User: The target is a DUF7793 domain-containing protein from Aureispira, possibly just one domain, and the binder is a nanobody.

Target: MEYSTRSLKIIVRPDNIVEVSTRKDWDQPDTLETAKENAEAMQKIIRGKRMAVLSYVPDQYISKDVMAYYDSIESDEVANALIANSFGAKLIVNAFLRLTGRSLGSTEKGKGPMKVFSKKEEAVRWLLEILAETK

Starting nanobody: QVQLQESGGGLVQAGGSLRLSCAASGRTSDIFVFGWFRQAPGKEREFVAAIDWDSGDTNYADSVKGRFTISRDNAKNTVYLQMNSLKPEDTAVYYCAAGGVSVREGQYDYWGQGTQVTVSS

Where is the site?

Model: It spans a target loop, Asp59 to Ser63, and helical residues: Lys64, Met67 and several from Phe87 to Leu99. Numbering is sequential along each chain, not an antibody scheme. All structures and outcomes here are computed by a model, not measured.

The nanobody's CDR2 gathers around target Phe87 and makes polar contacts with Asn94 and Arg98. CDR1 lies along the same helical stretch, while CDR3 reaches target Tyr61.

User: Taking this as the parent, what does D57N+T58S do?

Model: The design is much less likely to bind, by the model. Binder Asp57 rests against target Phe87, which Thr58 grazes. The edited nanobody cannot be placed reliably, so contacts offer no explanation.

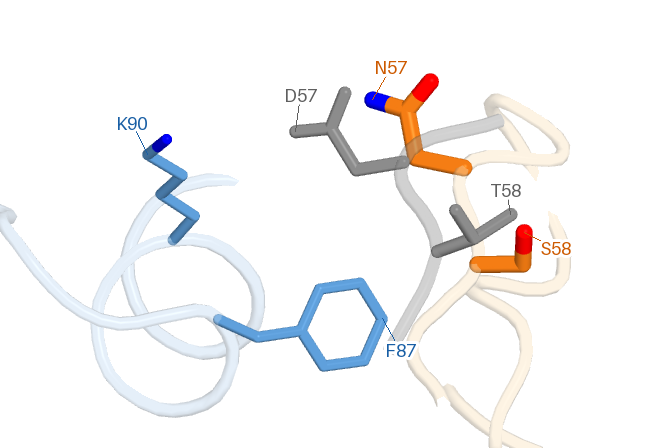
D57N+T58S near target Phe87 and Lys90, with old side chains gray, new ones orange and target residues blue. Each close-up shows one of several predicted models, with close polar atoms joined by dashes; the text goes by what most predictions agree on, which may be fewer bonds.

User: What about G100F?

Model: The model finds binding more likely, and this becomes the parent. Binder Gly100 only brushes target Leu91, whereas Phe100 meets Ser63, Lys64, Met67, Ala95 and Leu99. Binder Val101 also gains target Ile62 and Ile92. The ring probably fills space that glycine, lacking a side chain, leaves empty.

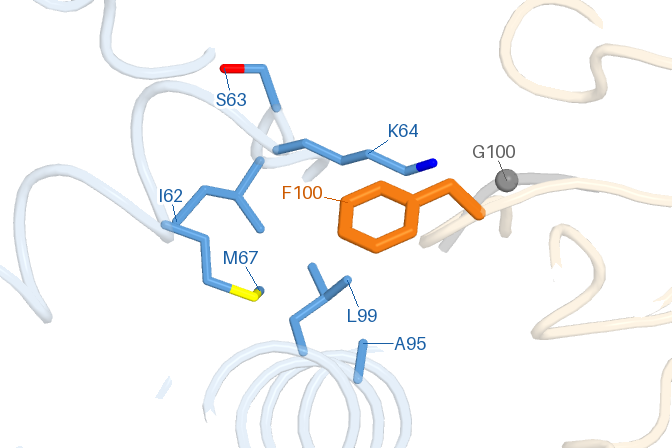
G100F among target Ile62, Ser63, Lys64, Met67, Ala95 and Leu99.

User: And V101L?

Model: Predicted binding becomes less likely. Leucine keeps valine's contacts with target Ile62, Leu91 and Ile92 and adds Tyr61, but binder Gln107 loses that tyrosine. The longer side chain may displace its neighbors.

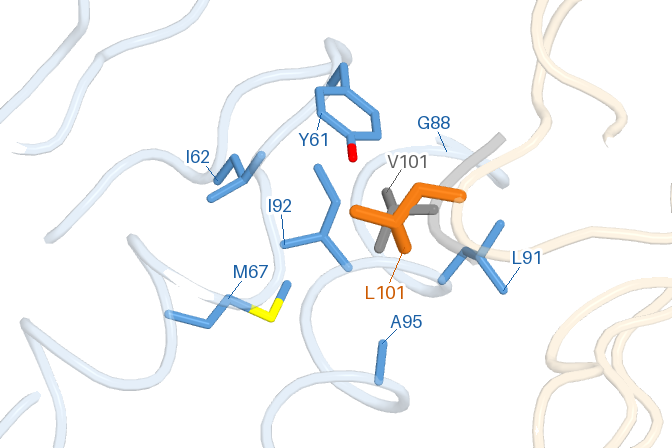
V101L beside target Tyr61, Ile62, Leu91 and Ile92.

User: How does F32L fare?

Model: By the model, it is far less likely to bind. Binder Phe32 covers target Ala95, Arg98 and Leu99; leucine trades Leu99 for Leu91 and Asn94. Binder Phe100 also loses target Ser63 and Met67, suggesting that the ring at 32 helps position CDR3.

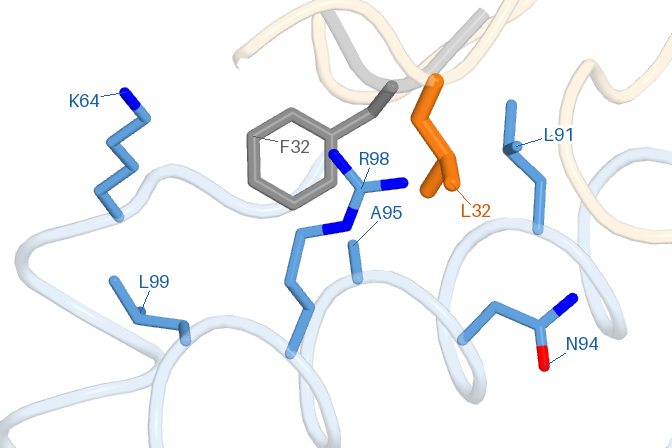
F32L with target Leu91, Asn94, Ala95, Arg98 and Leu99.

User: And F32L+F100K?

Model: Binding is much less likely in the prediction. Both parent rings contact target Ala95 and Leu99, and no dependable pose emerges without them. Lysine may suit that nonpolar patch poorly, but F32L is already very costly alone.

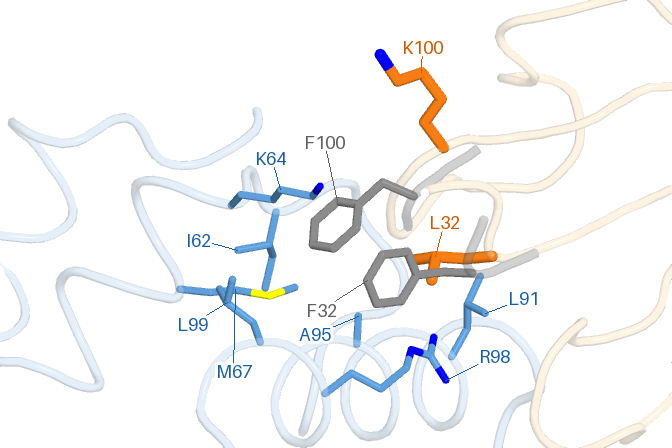
F32L+F100K near target Lys64, Met67, Ala95, Arg98 and Leu99.

User: What happens with I51P+T58V?

Model: The modelled chance of binding drops sharply. Both original residues only skim target Phe87, and the new pose is uncertain. Proline could disrupt the strand entering CDR2, though its effect is not isolated.

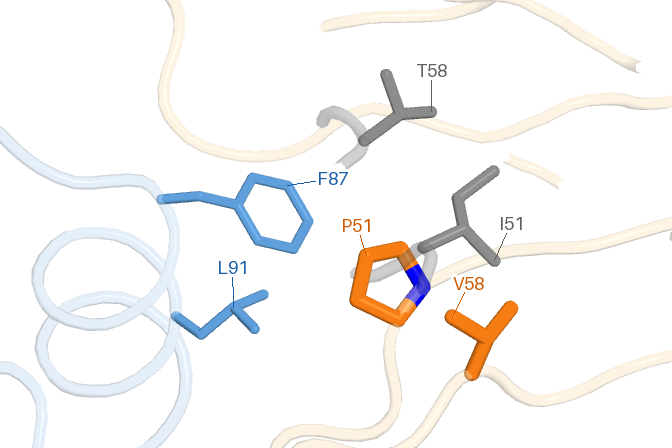
I51P+T58V near target Phe87 and Leu91.

User: And T58M+N59F?

Model: The model rates it far less likely to bind. As before, binder position 58 grazes target Phe87 and position 59 lies against it, while binder Asp54 adds contact with target Arg98. These contacts do not explain the drop.

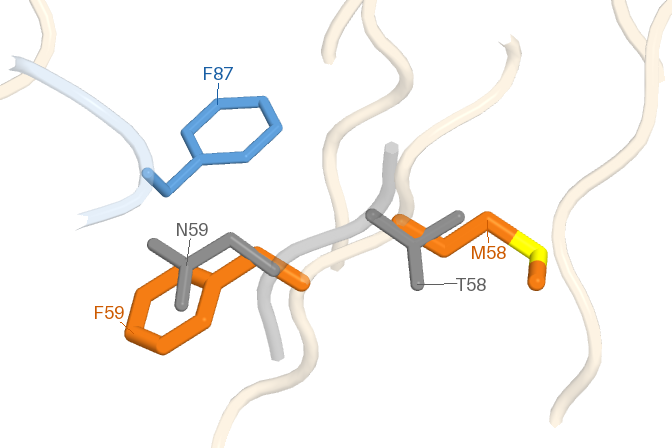
T58M+N59F beside target Phe87.

User: What about A50L+D57E?

Model: This design is predicted to be much less likely to bind. Binder Ala50 and Asp57 both sit against target Phe87 in the parent. Larger replacements might crowd that ring, but there is no trustworthy pose to check.

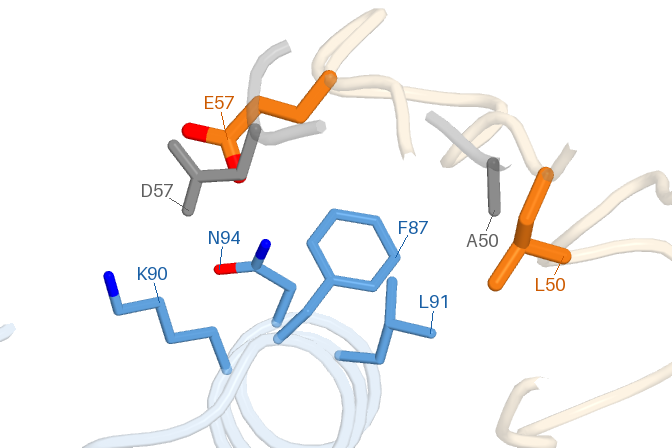
A50L+D57E with target Phe87, Lys90, Leu91 and Asn94.

User: What does S29M do?

Model: It makes binding less likely, by the model. Serine and methionine both form a backbone hydrogen bond with target Arg98, leaving the cause unclear.

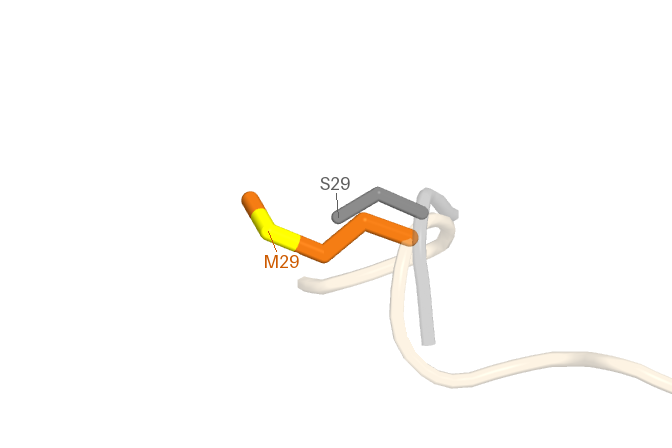
S29M, with no target residue near enough to draw.

User: And S102A+V103I?

Model: Binding is predicted to be more likely, so both edits join G100F in the parent. Binder Val103 only skims target Asp59 and Gly88, while Ile103 settles against Gln60. Binder Ala102 brushes target Leu91, as serine does, and also Tyr61. Isoleucine's reach may help, but either edit could be responsible.

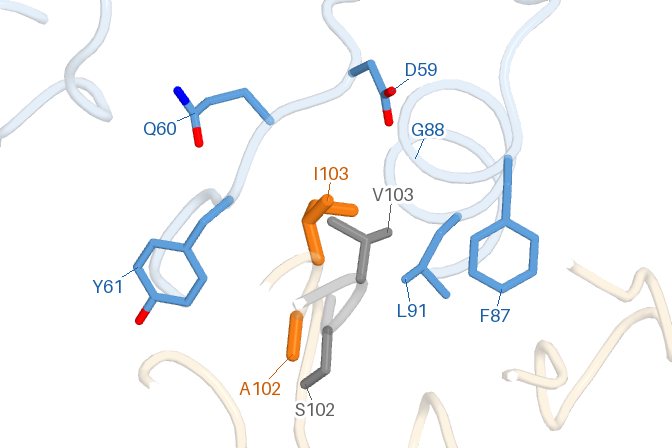
S102A+V103I near target Asp59, Gln60, Tyr61, Gly88 and Leu91.

User: How does V101L do on this parent?

Model: The model judges it less likely to bind. Leucine adds target Tyr61 and Ala95, but binder Phe100 loses target Ile62 and Met67, and binder Ser29 loses its hydrogen bond to target Arg98. Extra bulk again seems to cost contacts elsewhere.

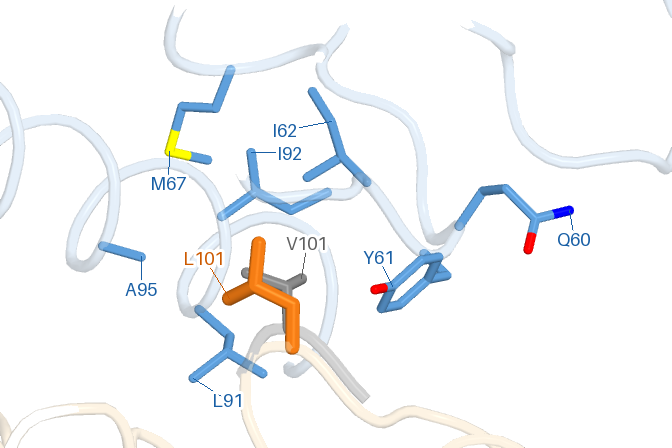
V101L among target Tyr61, Ile62, Met67, Leu91, Ile92 and Ala95.

User: What about V33I+D52K?

Model: Predicted binding becomes far less likely. Binder Val33 and Asp52 both contact target Phe87 and Leu91, and the aspartate hydrogen-bonds to target Asn94. The new design has no reliable placement. A long, positive lysine plausibly fits badly here, though isoleucine may contribute.

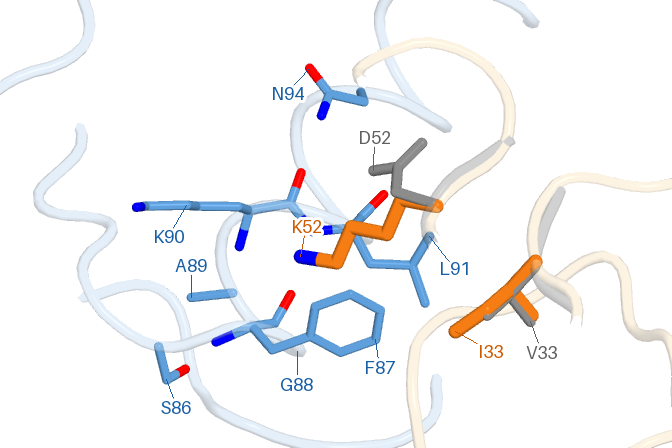
V33I+D52K laid onto the parent's pose, near target Phe87, Leu91 and Asn94.

User: And V101L+Q107E?

Model: The pair is less likely to bind, according to the model. Binder Glu107 keeps glutamine's contact with target Tyr61. Target Ala95 gains binder Leu101 but loses Phe100, consistent with leucine crowding its neighbor.

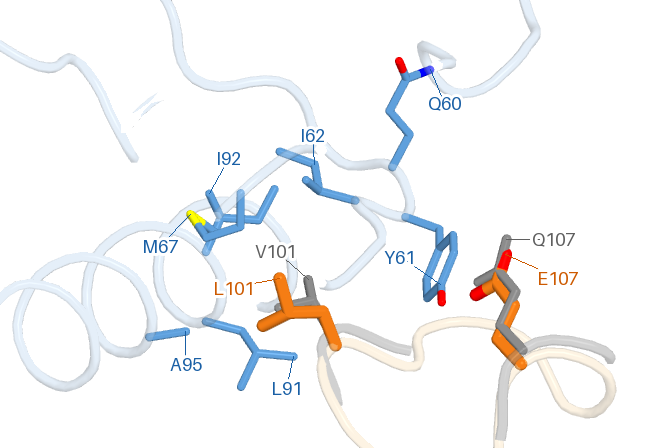
V101L+Q107E with target Tyr61, Ile62, Leu91, Ile92 and Ala95.

User: What does F32V do?

Model: It lowers the modelled likelihood of binding. Valine keeps target Ala95 and Arg98 but exchanges Leu99 for Leu91, and binder Phe100 loses target Ile62 and Ser63. Like leucine, it apparently cannot replace the ring.

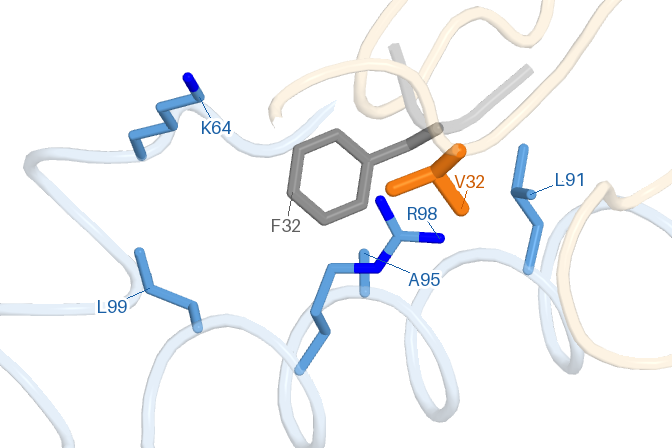
F32V beside target Leu91, Ala95, Arg98 and Leu99.

User: And D54E?

Model: By the model, binding is less likely. The salt bridge to target Arg98 survives, but hydrogen bonds from binder Ile31 to target Arg98 and binder Ser55 to target Asn94 disappear. With charge unchanged, glutamate's extra length probably shifts this polar network.

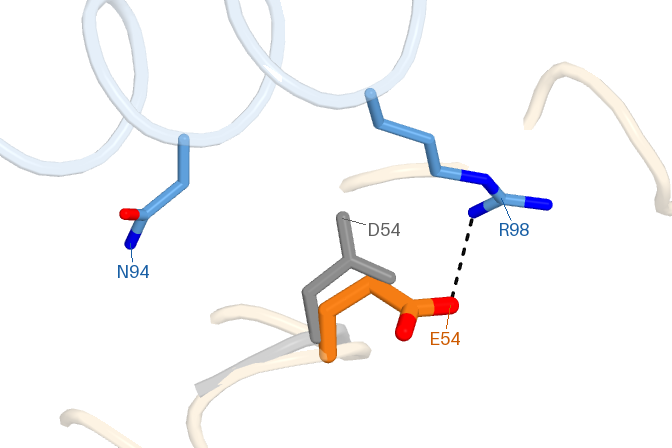
D54E with target Asn94 and Arg98.

User: How about A102V?

Model: The design comes out less likely to bind in the model. Valine still grazes target Leu91 but no longer Tyr61, and binder Phe100 loses target Ile62. Branching may alter the loop's shape, though such light contacts say little.

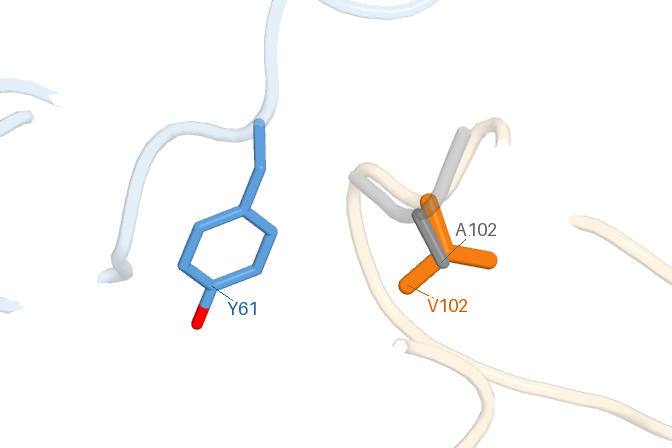
A102V near target Tyr61.

User: And F32Y+R104E?

Model: The predicted chance of binding is about unchanged, and the parent stays. Binder Tyr32 keeps target Ala95 and Arg98 but loses Leu99, while binder Glu104 gives up arginine's faint contact with target Gln60. Another aromatic ring at 32 seems tolerated, unless the edits offset each other.

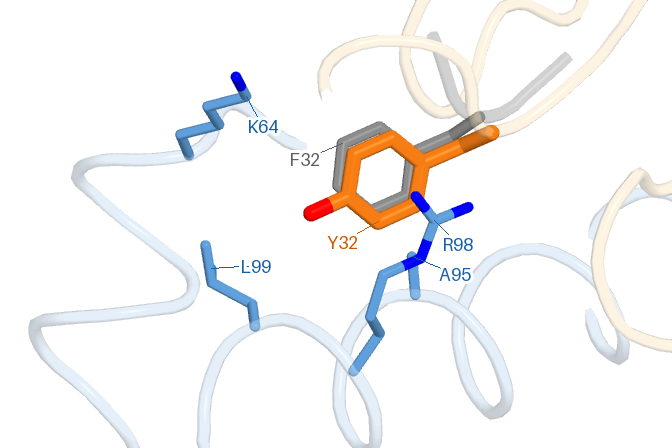
F32Y beside target Lys64, Ala95, Arg98 and Leu99.

User: What about T28I+F100Y?

Model: This design is more likely to bind, by the model, and both edits are kept. Binder Tyr100 retains target Ser63, Lys64 and Leu99, gives up Met67 and Ala95, gains Tyr61 and hydrogen-bonds to the Ile62 backbone. Binder Val101 swaps target Ile62 for Tyr61. Neither residue at binder position 28 makes steady contact, so tyrosine's hydroxyl is a plausible cause, though no design separates the edits.

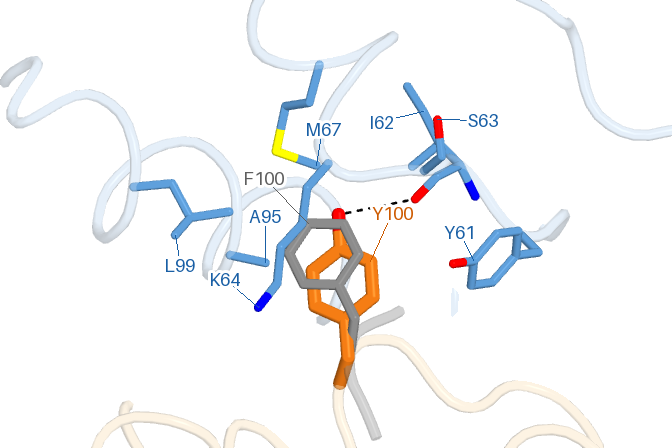
F100Y among target Tyr61, Ile62, Ser63, Lys64 and Leu99.

User: Which design is best overall?

Model: The one carrying T28I+G100Y+S102A+V103I. By the model, it is far more likely to bind than the starting nanobody, and its interface is confidently predicted.

Its sequence: QVQLQESGGGLVQAGGSLRLSCAASGRISDIFVFGWFRQAPGKEREFVAAIDWDSGDTNYADSVKGRFTISRDNAKNTVYLQMNSLKPEDTAVYYCAAGYVAIREGQYDYWGQGTQVTVSS

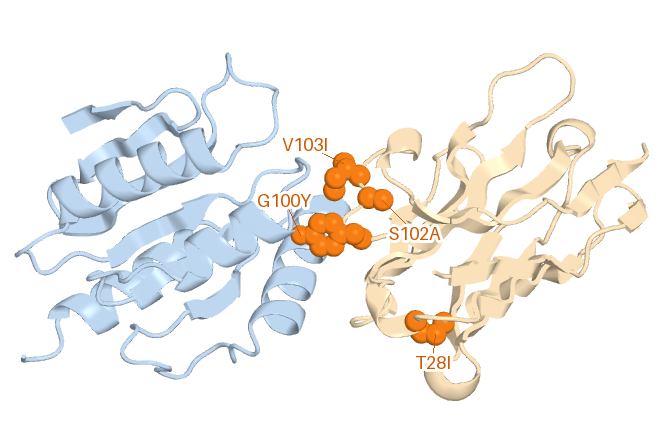
The whole final complex, target pale blue and binder pale orange, with side chains that differ from the start as orange spheres.

User: What does this target want from a binder?

Model: The predictions favor aromatic rings at binder position 32, over target Ala95 and Arg98, and at 100, where tyrosine can also hydrogen-bond to the target loop. In CDR3 they prefer compact Val101 against target Leu91 and Ile92, followed by Ala102 paired with Ile103.

They also favor keeping the binder's polar contacts: Asp52 and Ser55 with target Asn94, and the short Asp54 and CDR1 backbone with target Arg98. The binder residues around target Phe87, namely Val33, Ala50, Asp52, Asp57 and Asn59, look best left alone, since every paired edit in that area makes predicted binding much less likely. The predictions likewise argue against leucine or valine at binder position 32, methionine at 29, and extra bulk at 54, 101 or 102, even where it adds contacts.